User: The target is a bacterial DUF1883 domain-containing protein: MKYLHEEFDCAGGETVRVDLNKQANVRLLDDNNYRHFRSGGRYRCGGGLAKTTPVLLTVPNAGRWHVVVDLGGYAGSVRASITLLN

The starting binder is a nanobody, numbered sequentially along its chain: QVQLQESGGGLVMTGGSLRLSCAVSGRTGGSLTVAWFRQAPGKEREFVSGMYWNDGTAYSADSVKDRFTISRDKTKNTVYLQMNSLKPEDTAVYYCAASKWLELNFSDTEEDDYYWGQGTQVTVSS

Where do they meet?

Advisor: Mainly along the target's strand residues V78 to I82 and the nearby stretch K2 to E6. The binder's CDR3 supplies most contacts, with help from CDR1 and CDR2. All structures and binding effects here are computed, not measured.

User: The binder's S31 in CDR1 hydrogen-bonds to target I82's backbone, and N105 in CDR3 to target K2. What about S31→T with N105→D?

Advisor: The pair is predicted to weaken binding, so the starting design stays. T31 keeps the I82 bonds and adds packing on target E6, while D105 has no lasting contact. Losing the K2 bond may matter, but neither mutation is isolated.

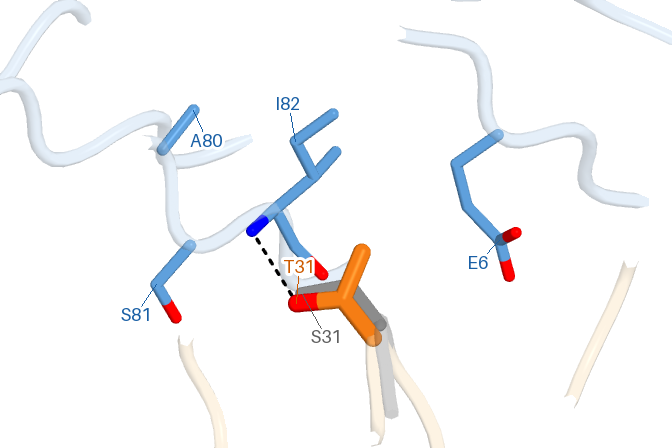
S31→T near target E6 and I82, with the old side chain gray, the new one orange and target residues blue. In every panel, a dashed line is a polar contact in that particular model; the discussion ignores those that don't recur across predictions.

User: W101 in CDR3 lies against target D19, R79, A80 and S81. How does W101→D fare?

Advisor: It ranks lower, and the model cannot place the binder reliably. Aspartate probably cannot replace the broad ring, and it brings negative charge toward target D19.

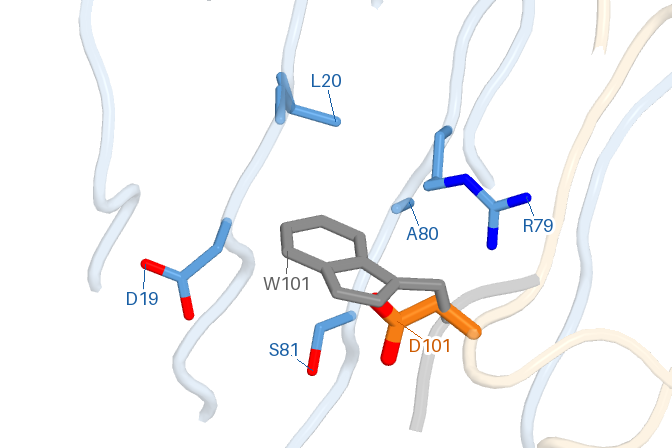
W101→D with target D19, L20 and R79 to S81.

User: G29 in CDR1 has no regular contact, and E110 in CDR3 forms a salt bridge with target R79. What about G29→K with E110→R?

Advisor: The modelled interaction gets stronger, making this the best design so far. K29 packs on target L84 and pairs with its backbone, and the binder's K100 trades packing on target S81 for a hydrogen bond. R110 puts like charge beside target R79, normally unfavorable. The L84 contact may outweigh that, though the mutations' effects cannot be separated.

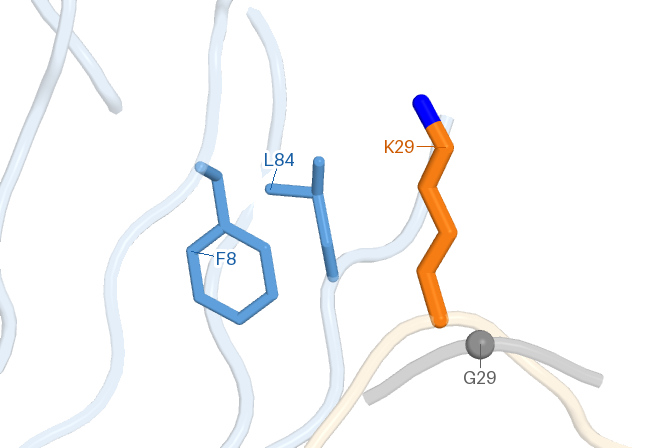
G29→K with target F8 and L84.

User: S31 now also touches target E6. L104 in CDR3 nestles among target K2, Y3, L4, L71 and V78. And S31→G with L104→I?

Advisor: This mutant is inferior by the score. G31 keeps only its backbone pairing with I82, and I104 loses L71 and a hydrogen bond to target S77. Either loss could be responsible, and a new salt bridge from binder D108 to target R79 does not compensate.

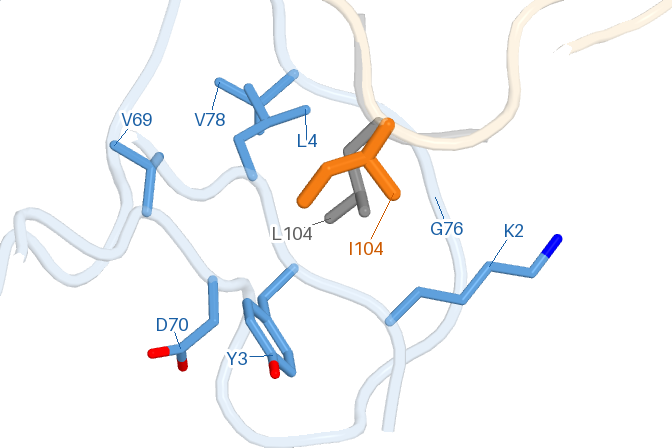
L104→I with target K2, Y3, L4 and V78.

User: What does L104→R alone do in that cluster?

Advisor: It is predicted to destabilize the complex. R104 touches only target L4, and the backbone pairing with target V78 disappears. This largely nonpolar spot seems to suit leucine's shape better than a long, charged chain.

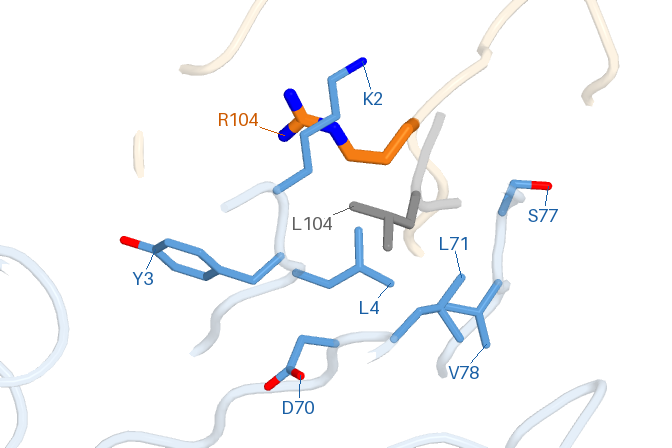
L104→R with target K2, Y3, L4, L71 and V78.

User: T28 in CDR1 only grazes target T83. What about T28→L?

Advisor: The rank is about the same, so T28 stays. L28 finds no steady partner, suggesting a peripheral position, although the binder's K29, S31 and K100 each shed a contact.

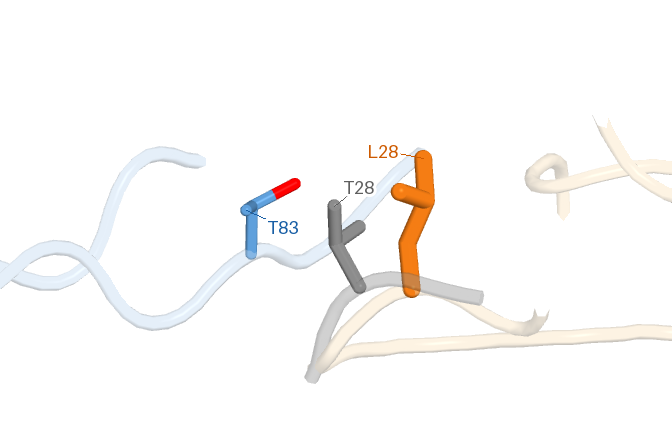
T28→L with target T83.

User: W101 now reaches target L20 too, and N105 lies on target G76 and S77, bonding to G76's backbone. What about W101→E with N105→R?

Advisor: The mutant ranks far lower, with no dependable binding geometry. That fits the earlier cost of replacing the ring with an acid, though R105 may contribute.

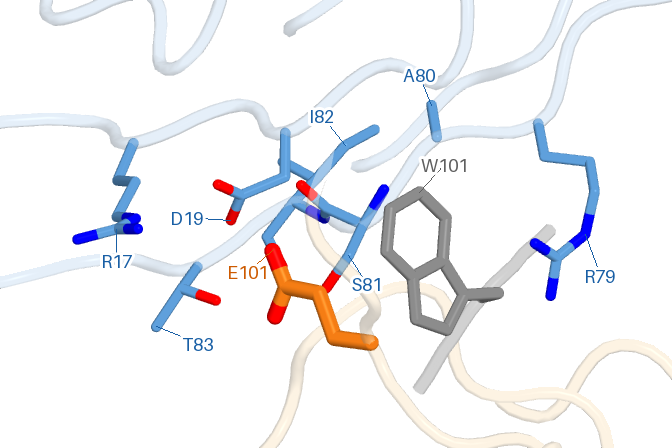
W101→E, overlaid on the earlier design's pose, with target D19 and R79 to S81.

User: S31 still touches target E6 and bonds to I82. What happens with S31→F?

Advisor: The modelled interaction gets much weaker. F31 has no stable contact, and K29 lets go of target L84, while binder L32 meets target S81 and binder D55 meets target H5. The ring probably cannot fit where serine sits, displacing CDR1.

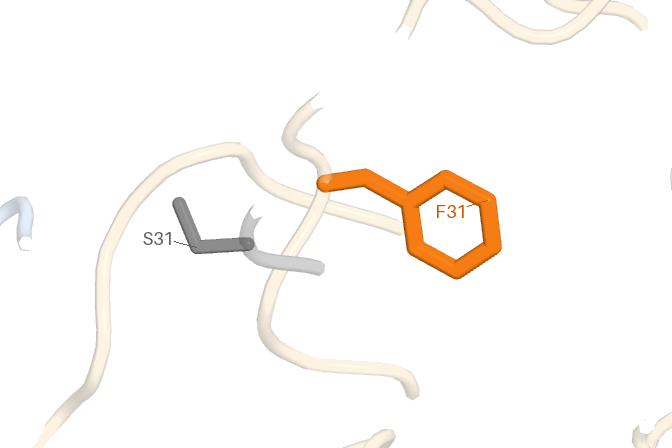
S31→F, with the old binder overlaid on the new pose and no target residue close enough to draw.

User: K29 packs on target L84 and pairs with its backbone. What about reversing the charge with K29→D?

Advisor: Predicted binding is essentially unchanged, and K29 stays. D29 keeps the backbone pairing and packs on target F8 instead. The backbone seems to matter more here than the charge.

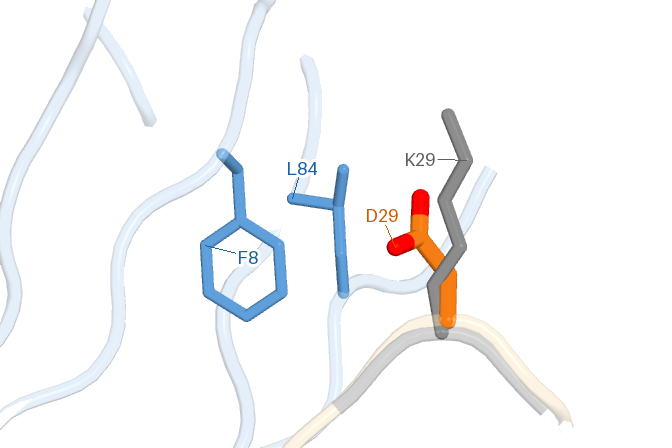
K29→D with target F8 and L84.

User: G30 in CDR1 brushes target E6, F8, I82 and T83. How about G30→L?

Advisor: It is far inferior by the score. L30 packs on T83, but binder K100 loses its bond to target S81, and W101 loses target L20. Glycine probably allows a close approach, or a backbone shape, that leucine disrupts.

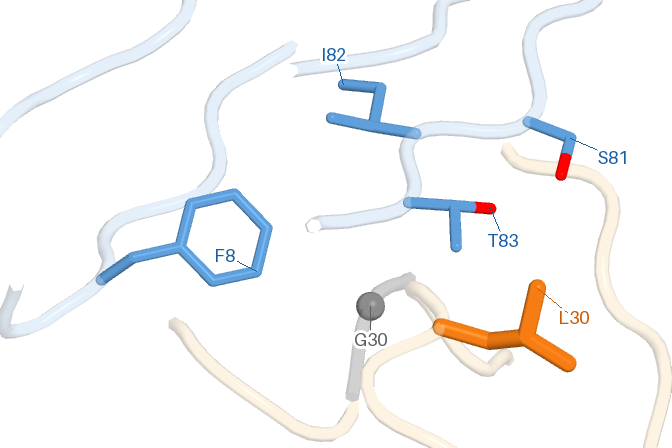
G30→L with target F8 and S81 to T83.

User: F106 in CDR3 has no persistent target contact. What does F106→K do?

Advisor: It is predicted to strengthen binding and is carried into the best design so far. K106 makes no lasting contact either, so the contacts do not explain the gain.

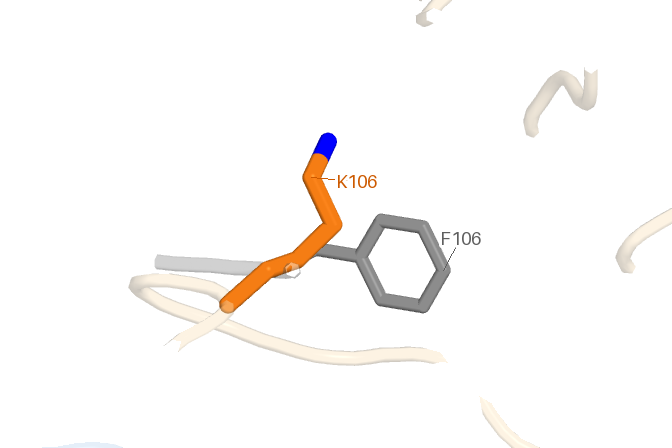
F106→K, with no target residue close enough to draw.

User: K100 in CDR3 has a backbone hydrogen bond with target S81. And K100→L?

Advisor: The two rank about level, so K100 stays. L100 keeps that bond, which suggests lysine's charge is dispensable.

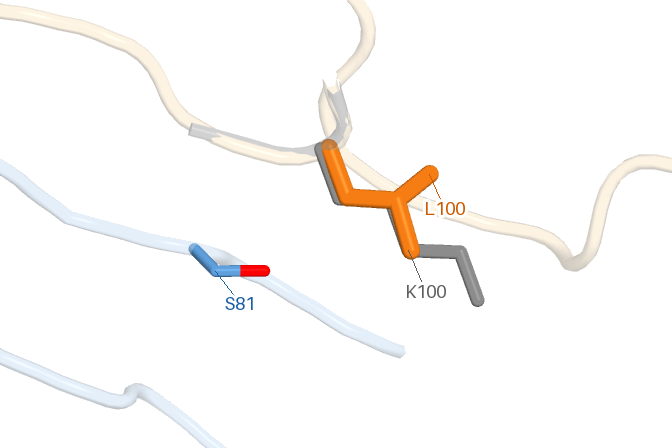
K100→L with target S81.

User: Its neighbor S99 makes no regular contact. What about S99→T?

Advisor: The modelled interaction hardly changes, and S99 stays. T99 also lacks a partner. Binder N54 gains a hydrogen bond to target E6 while K100 loses its bond to target S81, perhaps an even trade.

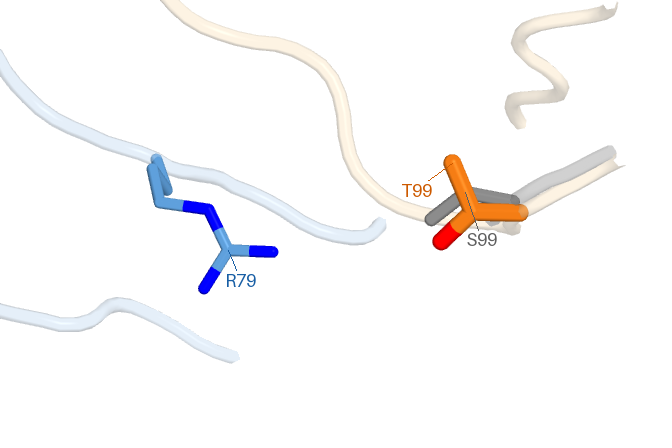
S99→T with target R79.

User: N105 bonds to target G76 and touches S77, while R110 sits near target R79. What about N105→W with R110→Y?

Advisor: Together they are predicted to weaken binding greatly. W105 packs on target K2, G76 and S77 but lacks the hydrogen bond, and Y110 rests on R79. Added packing and relief of like charge are apparently not enough, and either ring could be the cause.

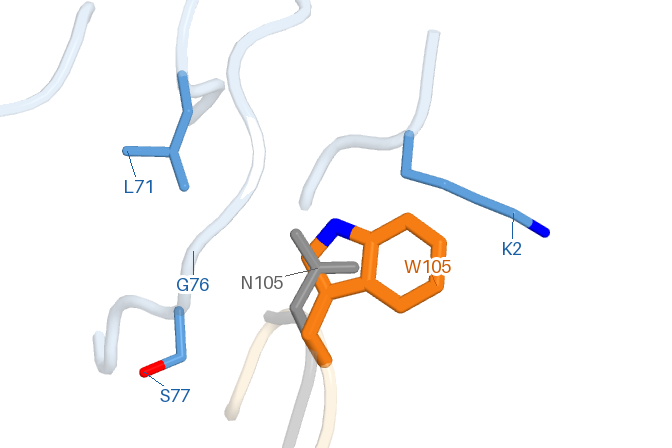
N105→W with target K2, L71, G76 and S77.

User: G30 and S31 both lie by target E6 and I82. How do G30→D and S31→N fare together?

Advisor: They rank much lower, and the docking becomes uncertain. Both enlarge residues in an apparently tight space, and D30 may repel E6, but their shares are unknown.

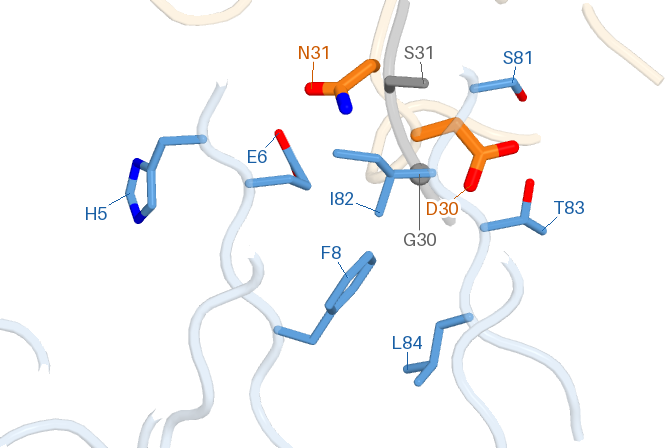
G30→D and S31→N with target E6, F8, I82 and T83.

User: L32 in CDR1 skims target E6, and L104 still sits among target K2 to L4, L71 and V78. What about L32→Y with L104→E?

Advisor: The pair is predicted to destabilize the complex severely, and no reliable arrangement emerges. Charge at 104 is a plausible cause, as with arginine, but the bulkier Y32 could also interfere.

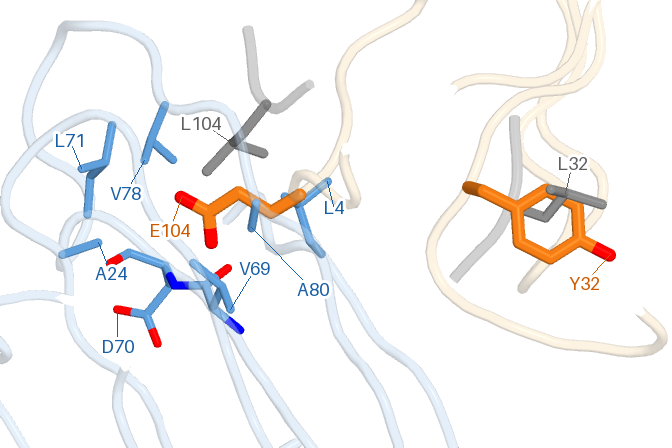
L32→Y and L104→E, overlaid on the earlier design's pose, with target L4, L71 and V78.

User: What about S31→D alone, given serine's packing on target E6 and bonds to I82?

Advisor: It is far inferior by the score, with no trustworthy pose. Aspartate cannot donate a hydrogen bond as serine's hydroxyl does, and it probably repels E6.

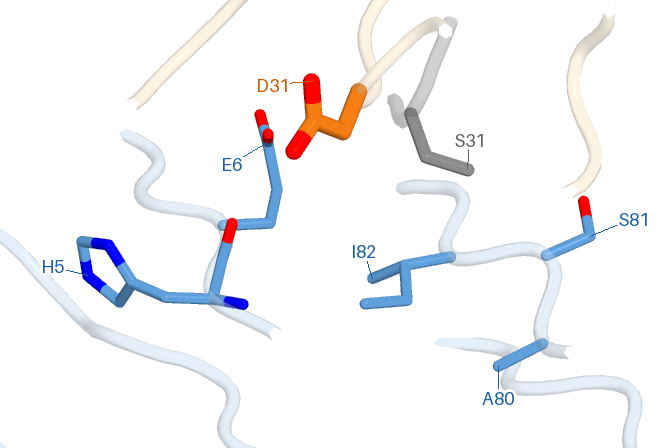
S31→D with target H5, E6 and I82.

User: Y52 in CDR2 starts out against target L4 but has no steady contact in the best design so far. What about Y52→H?

Advisor: It ranks higher and is kept. H52 only grazes L4, and binder K100 loses its bond to target S81, so the contacts offer no clear explanation.

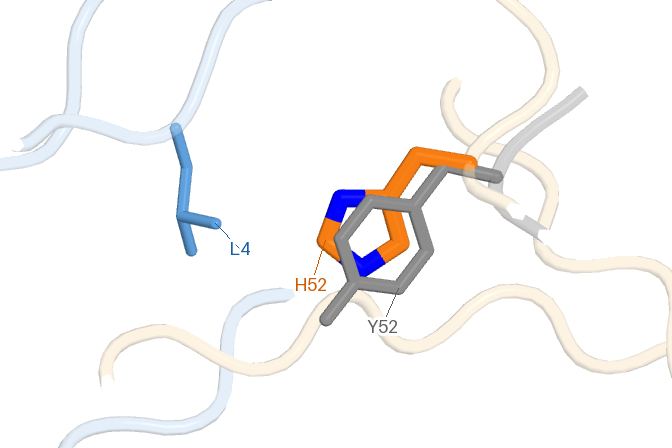
Y52→H with target L4.

User: Which design is best overall?

Advisor: The one carrying G29→K, Y52→H, F106→K and E110→R, which ranks far above the start and has a confidently predicted interface: QVQLQESGGGLVMTGGSLRLSCAVSGRTKGSLTVAWFRQAPGKEREFVSGMHWNDGTAYSADSVKDRFTISRDKTKNTVYLQMNSLKPEDTAVYYCAASKWLELNKSDTREDDYYWGQGTQVTVSS

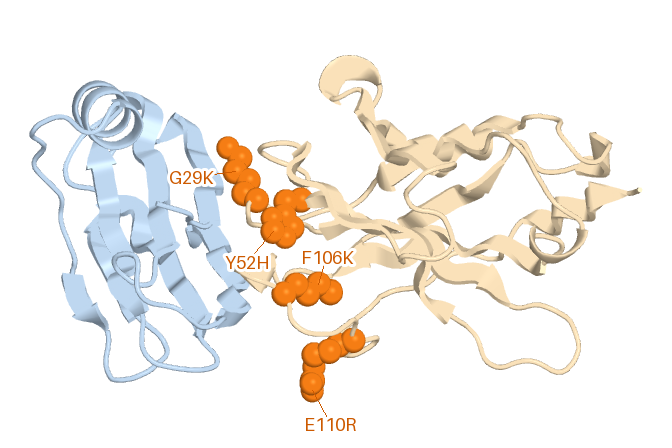
The final complex, target pale blue and binder pale orange, with side chains that differ from the start as orange spheres.

User: What does this target want from a binder?

Advisor: The predictions favor backbone pairing along its strand: binder L104 with target V78, L102 with A80, S31 with I82 and K29 with L84. Around that, they favor a broad aromatic at 101 over target D19, L20 and R79 to S81, leucine at 104 against target K2 to L4, L71 and V78, and glycine and serine at 30 and 31.

Binder E103 forms a salt bridge with target R79, and N54 bonds to target H5, though neither is varied. N105 bonds to target G76 and is changed only alongside other mutations. Lysine at 106 and histidine at 52 are favored for unclear reasons, while 28, 29, 99 and 100 tolerate the replacements tried.

The predictions argue against bulk at 30 or 31, acids at 31 or 101, and charge at 104.